The target is the heterocyst frequency control protein PatD from Oscillatoriales cyanobacteria. The site is a mostly helical surface, which our binder, a nanobody, engages through its loops CDR1, CDR2 and CDR3.

Target sequence: MLTKEFHKAIAQFRQSLEKLQKTMVSDQSDVNQMTEAFGEVQTVFESRIMQLCDSDSQLQLQSYITETHKQMRLLGLDLRFLKASRHSATTRERLASMRDRISILIGYSTVVLDKTID

Starting binder: EVQLVESGGGLVQPGGSLRLSCAASGRISSFDFMAWYRQAPGKGRELVAGIVGKIYIFYADSVKGRFTISRDNAKNTLYLQMNSLRPEDTAVYYCAALKNFFFYTWKELPDAIDYWGQGTLVTVSS

In silico complex, binder last:
């Protein structure tokens, strides 16, 4: 029960990250769409991933949650800095940083999902 | 200990193609992450392409649409198909494997790699 619940929650979280990633493919990035997609990512993380924390048995899962929480906080800062950017070069750097962070978060989720299925 | 041995490098004209292979002495299915890095003269190693878990593939922006990473678990081999090669692709290409992916960002990964190959030189000469 607990392992299946974690799997479902992590799969939903990864899906929300993929949605956010898709808002960032265009050269003319829509900050409003990115903000909405990030809000969904944050909601799923806080309501599903953080609520499934289990202190007893799943050290690897606790590490996943801890590292993901850190990256989510930094991603939020990336978005804030992107919204404040005034220059195209700074905007491109912020977008590159956000893309890198989103891709590593998808990687973390993929590793966990692959191990729980296998 | 796992050993990684690259092959397939060489000299090629701009616009040409090469296929790199990385043969592993152990089971590659046990690694969370396998990748190709490259190092041009006087530069640091940079990630070219990587596979996380079974299906998540990452490419550096500079190679998207031109390079394809793949793996064959039965042959314990990682591949990099390089098409439309350019002079700036000239580098030593390294195979890399990492057992535990969780605790690293993309920036931290080169320092965390468990096994590096010896490298294979690719030269793209106009």
């Amino acid at each position: 029960m607990l392992t299946k619940e974690f799997h479902k929650a992590i799969a939903q979280f990864r899906q929300s990250l993929e949605k956010l990633q898709k808002t960032m493919v265009s050269d003319q990035s829509d900050v409003n769409q990115m903000t909405e997609a990030f809000g969904e990512v944050q909601t799923v993380f806080e309501s599903r991933i953080m609520q499934l924390c289990d202190s007893d048995s799943q050290l690897q899962l606790q590490s996943y949650i801890t590292e993901t929480h850190k990256q989510m906080r930094l991603l939020g800062l990336d978005l804030r800095f992107l919204k404040a950017s005034r220059h195209s070069a700074t905007t491109r750097e912020r977008l590159a940083s956000m893309r890198d962070r989103i891709s590593i978060l998808i990687g973390y989720s993929t590793v966990v999902l692959d191990k729980t299925i296998d | 200990e796992v050993q990684l041995v690259e092959s397939g490098g060489g000299l090629v004209q701009p616009g040409g193609s090469l296929r790199l292979s990385c043969a592993a002495s152990g089971r590659i299915s046990s690694f969370d992450f396998m990748a190709w890095y490259r190092q041009a003269p006087g530069k640091g190693r940079e990630l070219v392409a990587g596979i996380v878990g079974k299906i998540y593939i990452f490419y550096a922006d500079s190679v998207k649409g031109r390079f394809t990473i793949s793996r064959d678990n039965a042959k314990n081999t990682l591949y990099l198909q390089m098409n439309s090669l350019r002079p700036e692709d000239t580098a030593v290409y390294y195979c890399a494997a990492l057992k535990n992916f969780f605790f690293y960002t993309w920036k931290e990964l080169p320092d965390a790699i468990d096994y590096w190959g010896q490298g294979t030189l690719v030269t793209v000469s106009s």

Both chains are numbered sequentially, without an antibody numbering scheme. The site centres on the target helix that includes Asp100 through Lys115, with Gln60, Ser63 and Tyr64 alongside. All structures and binding effects described here are computed, not measured in a laboratory. Each variant is compared with the working design, the best so far, and a substitution is carried forward only if it improves on that design.

We begin with Phe102Leu in CDR3. The phenylalanine lies against target Gln60, Tyr64, Tyr108, Val111 and Val112, and makes a backbone hydrogen bond with Tyr108. Predicted binding strength is far higher than for the starting binder, so this variant becomes the working design. Leucine touches only target Tyr108, Val111 and Val112, and the hydrogen bond is gone. The contacts alone do not explain the gain, but a smaller hydrophobic side chain may fit this patch with less strain.

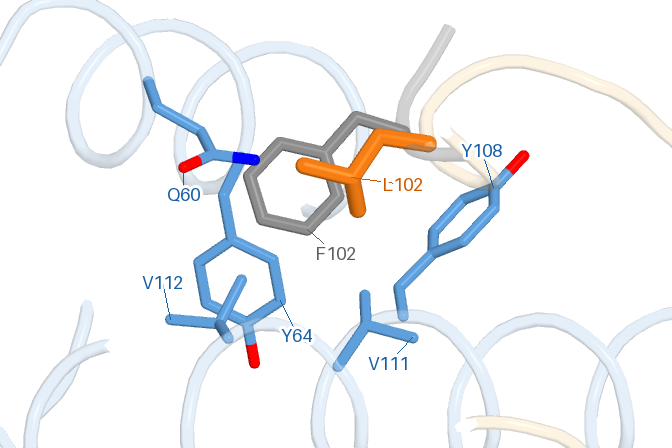
Phe102Leu, with the old side chain in gray, the new one in orange, and target Gln60, Tyr64, Tyr108, Val111 and Val112 in blue. In every panel, a dashed line is a polar contact in that particular model; some don't hold up in repeat predictions, and the text doesn't count them.

Lys54Tyr changes a CDR2 residue that rests against target Asp114 and forms a backbone hydrogen bond with it. This variant is predicted to bind the target worse. Tyrosine keeps both contacts, so the likely cost is the loss of a positive charge beside an acidic residue.

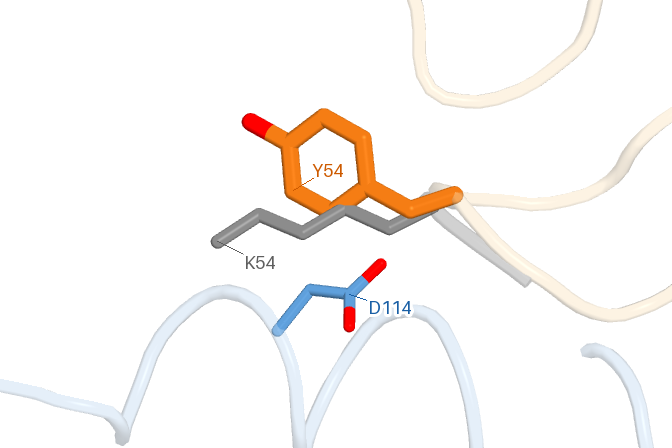
Lys54Tyr beside target Asp114.

Tyr104Leu replaces a CDR3 tyrosine that makes a backbone hydrogen bond with target Tyr108. The computed effect on binding is strongly unfavorable, and the binder can no longer be placed reliably on the target. A backbone bond does not require a particular side chain, so the ring may serve to hold the loop in shape.

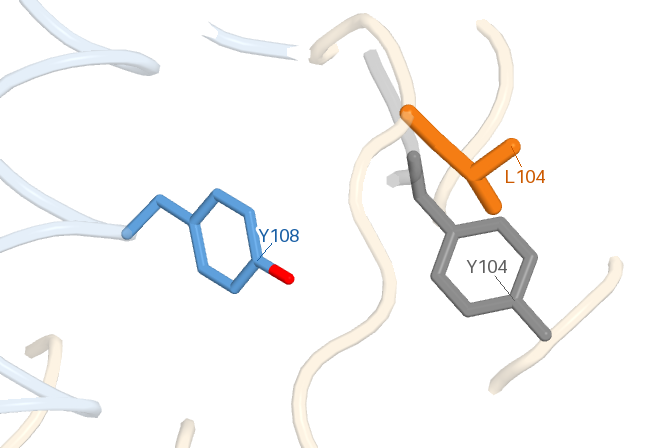
Tyr104Leu beside target Tyr108.

Tyr104Glu puts a negative charge at the same position, where the backbone bonds to target Tyr108. Predicted affinity goes sharply down. No dependable bound structure emerges, suggesting that a flexible, charged side chain cannot stand in for the ring either.

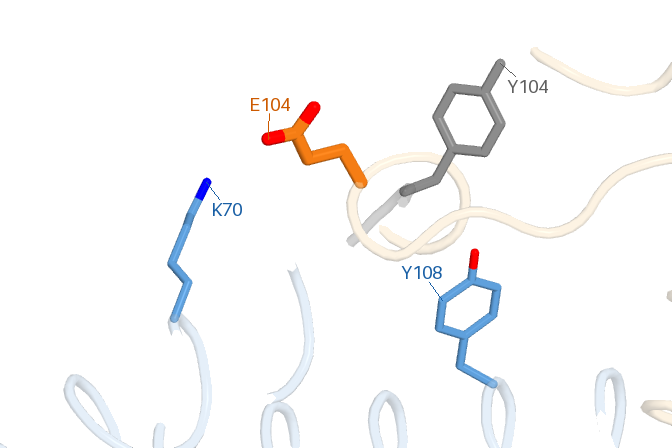
Tyr104Glu with target Lys70 and Tyr108.

In CDR1, Asp32Leu replaces an aspartate that touches target Val111 and forms a salt bridge with Lys115. Put simply, the binder is expected to stick far less tightly, and its position on the target becomes uncertain. Leucine is roughly similar to aspartate in shape but has no charge, which points to the salt bridge as the important loss.

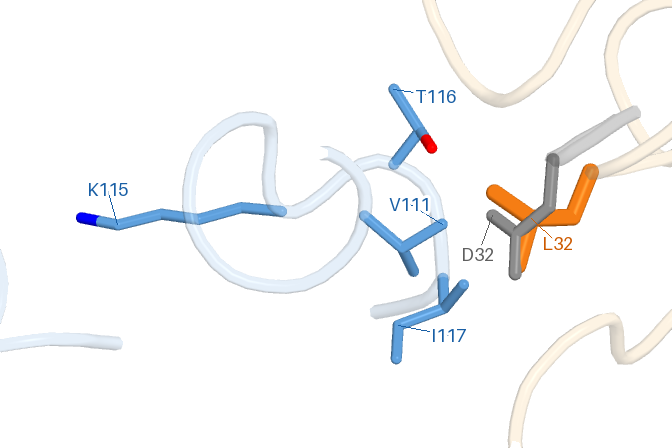
Asp32Leu with target Val111, Lys115, Thr116 and Ile117.

Phe58Tyr adds a hydroxyl to a CDR2 ring that only grazes target Ser103. If we introduce it, predicted binding holds about steady, and the working design keeps phenylalanine. The tyrosine now rests against target Ser103, and binder Leu102 reaches target Tyr64. Extra contacts, then, need not make a better design.

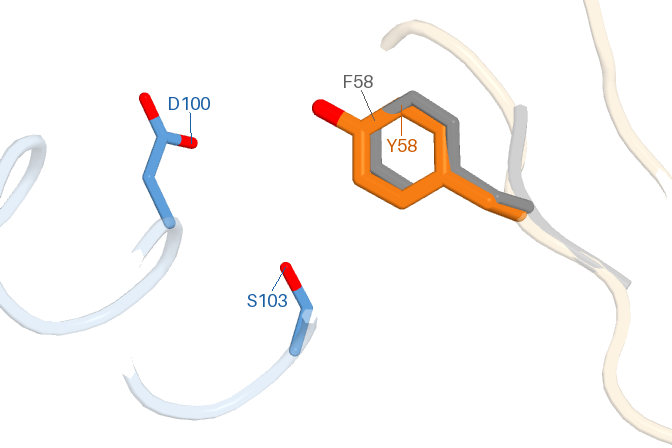
Phe58Tyr with target Asp100 and Ser103.

Asp32Phe puts an aromatic ring in place of the aspartate that meets target Val111 and Lys115. Modelled binding strength is far lower than for the working design, with no well-defined complex. A larger hydrophobic surface apparently cannot make up for the missing charge pair.

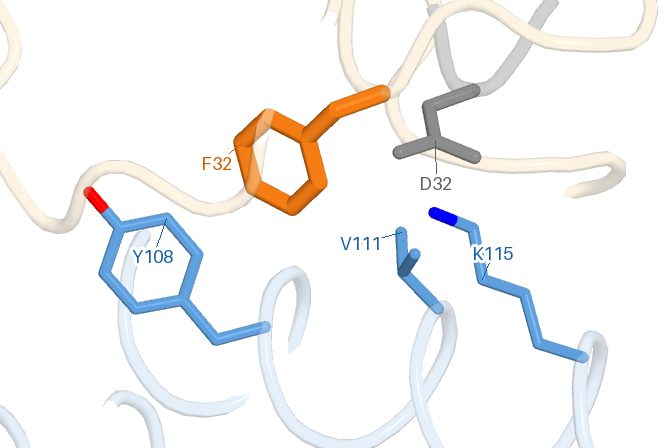
Asp32Phe with target Tyr108, Val111 and Lys115.

Asp32Met exchanges that same partner of target Lys115 for a flexible, unbranched side chain. This variant is predicted to bind much worse, and its placement is unreliable. Since leucine, phenylalanine and methionine differ in shape yet all fare badly, lost charge is the simplest explanation.

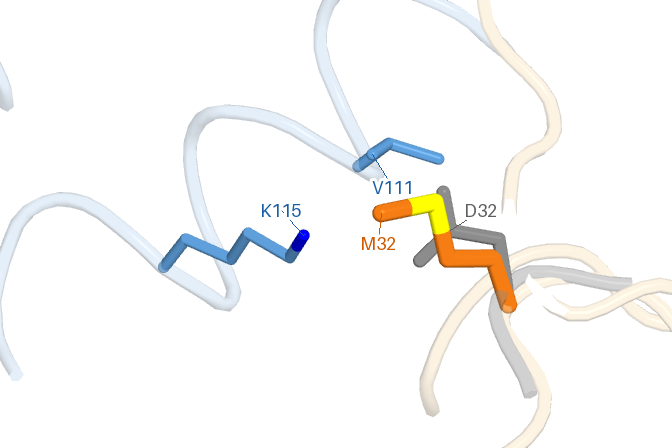
Asp32Met with target Val111 and Lys115.

Val52Gln alters a CDR2 valine that sits against target Gly107. The predicted effect is highly unfavorable for binding, and no trustworthy arrangement of the two chains is found. Glycine leaves a shallow hollow on a helix, which probably suits a compact nonpolar group better than a long polar one.

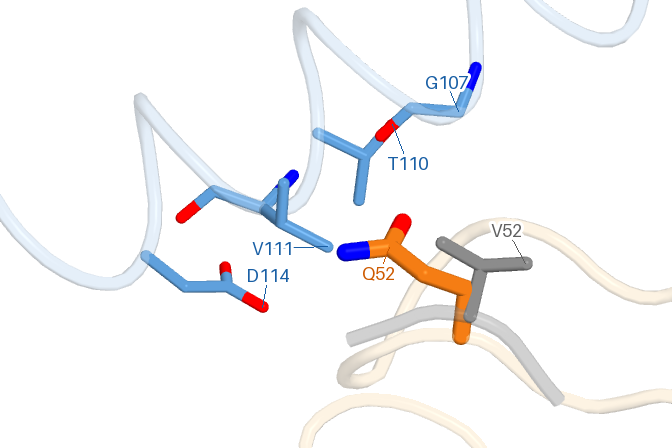
Val52Gln, laid onto the earlier design's pose, with target Gly107, Thr110, Val111 and Asp114.

Tyr104Pro changes the backbone itself where the tyrosine hydrogen bonds to target Tyr108. Computed affinity drops steeply. Proline loses that bond and merely brushes target Ile104, while binder Phe103 loses contact with target Ser63. Proline has no amide hydrogen and restricts backbone angles, so it plausibly distorts this stretch of CDR3.

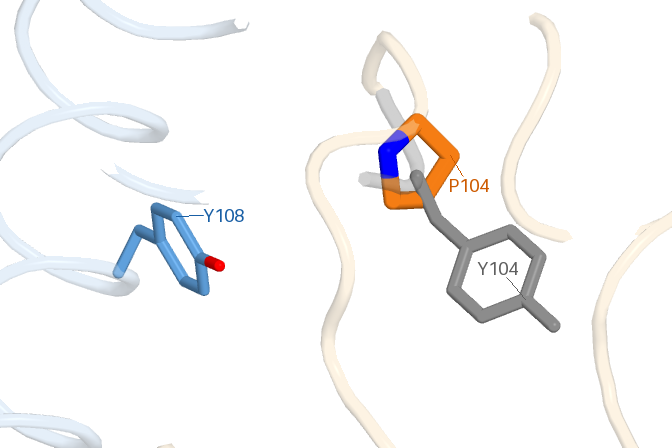
Tyr104Pro beside target Tyr108.

Leu102Trp enlarges the side chain that lies on target Tyr108, Val111 and Val112. In short, the binder is predicted to hold on far less tightly. There is no reliable complex to inspect, but leucine outranks both aromatic residues tried here, which suggests limited room.

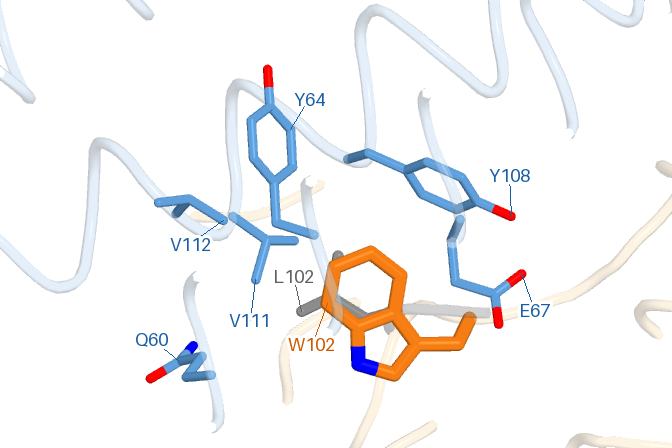
Leu102Trp with target Gln60, Tyr64, Glu67, Tyr108, Val111 and Val112.

Val52Ile adds one carbon to the side chain facing target Gly107. With this substitution, we see looser predicted binding. Isoleucine keeps that contact and also reaches target Thr110, but binder Tyr56 no longer touches target Gly107. Even a little extra bulk seems to crowd a neighbor away from the helix.

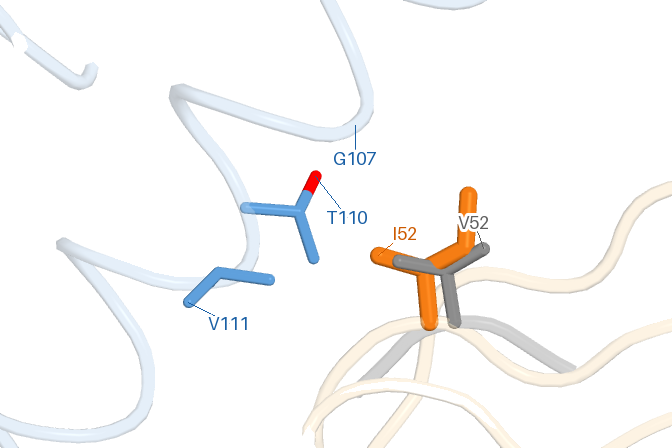
Val52Ile with target Gly107, Thr110 and Val111.

Tyr104Asp places a short acidic side chain at the position that bonds to target Tyr108. Predicted binding strength falls far below that of the working design, and the bound geometry is unresolved. Leucine, glutamate, proline and aspartate all lack tyrosine's aromatic ring and hydroxyl, consistent with a structural role for that side chain.

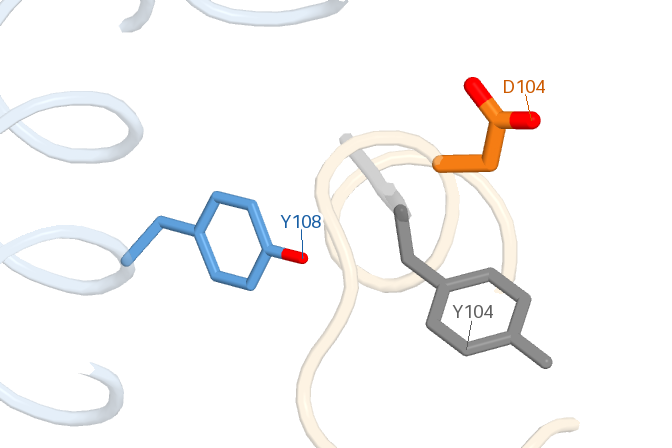
Tyr104Asp beside target Tyr108.

Trp106Gln replaces a CDR3 tryptophan that covers target Asp100, Ser103 and Ile104, with hydrogen bonds to Ser103 and the backbone of Asp100. This variant is expected to bind much worse, and it finds no convincing position on the target. Glutamine can also donate hydrogen bonds, so what it lacks is probably the broad, rigid surface of the indole.

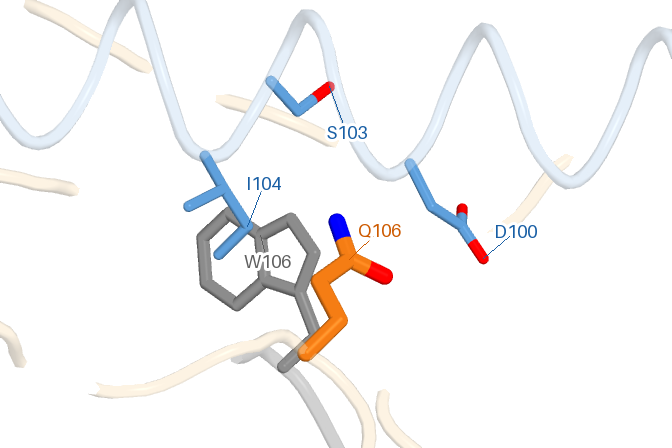
Trp106Gln with target Asp100, Ser103 and Ile104.

Phe58Val removes the CDR2 ring that lightly brushes target Ser103. The computed effect on binding is strongly favorable, and the working design becomes Phe102Leu + Phe58Val. Valine itself makes only marginal contact with target Ser103, but binder Tyr56 gains a hydrogen bond to that serine. As phenylalanine and tyrosine perform alike here, removing aromatic bulk may be what lets the nearby residues settle.

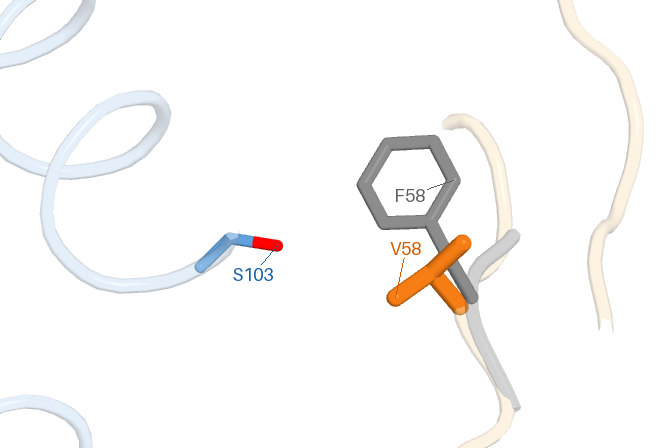
Phe58Val beside target Ser103.

Ile55Ser changes a CDR2 residue that has only glancing contact with target Arg14, Thr110 and Asp114. Predicted affinity goes up, and the substitution joins the working design. Serine makes no lasting contact with the target. Elsewhere, binder Phe103 gains contacts with target Tyr64 and Tyr108, including a backbone hydrogen bond with the latter, while binder Tyr56 loses its bond to target Ser103. A small polar residue may suit this polar edge better and allow CDR3 to seat more closely.

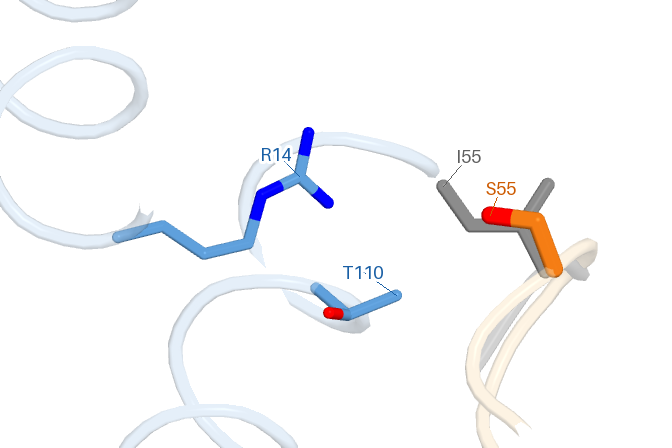
Ile55Ser with target Arg14 and Thr110.

The best design overall is Phe102Leu + Phe58Val + Ile55Ser. It is predicted to bind far better than the starting binder, and its interface is modelled with confidence.

Final sequence: EVQLVESGGGLVQPGGSLRLSCAASGRISSFDFMAWYRQAPGKGRELVAGIVGKSYIVYADSVKGRFTISRDNAKNTLYLQMNSLRPEDTAVYYCAALKNFLFYTWKELPDAIDYWGQGTLVTVSS

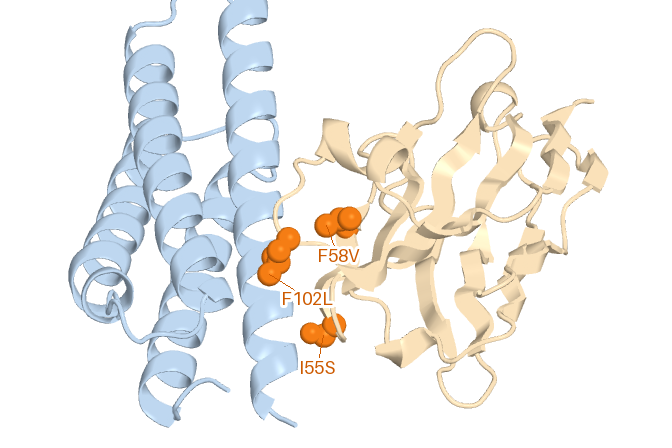
The whole final complex, with the target in pale blue, the binder in pale orange, and binder Ser55, Val58 and Leu102 as orange spheres.

What does this target want from a binder? The predictions favor a largely hydrophobic CDR3 gathered around target Tyr108. Binder Phe101 lies across target Ile104, Gly107, Tyr108 and Val111, and binder Phe103 reaches target Ser63, Tyr64, Glu67 and Tyr108, although neither position is varied here. The same loop does best with a medium-sized aliphatic leucine at 102, tyrosine at 104, and tryptophan at 106 for both packing and hydrogen bonding.

Charged partners are favored toward the end of the target helix. In the final model, binder Asp32 pairs with target Lys115, and binder Lys54 touches target Asp114 and forms a salt bridge with target Asp118. Over target Gly107, a compact valine at binder position 52 appears to leave room for binder Tyr56, which lies along the helix and hydrogen bonds to target Gln21. At the margins, the binder does better with the smaller Ser55 and Val58.

The predictions argue against hydrophobic residues at binder position 32, side chains larger than valine at 52, trading the charge at 54 for tyrosine, aromatic bulk at 58 or 102, and removing the aromatic rings at 104 or 106.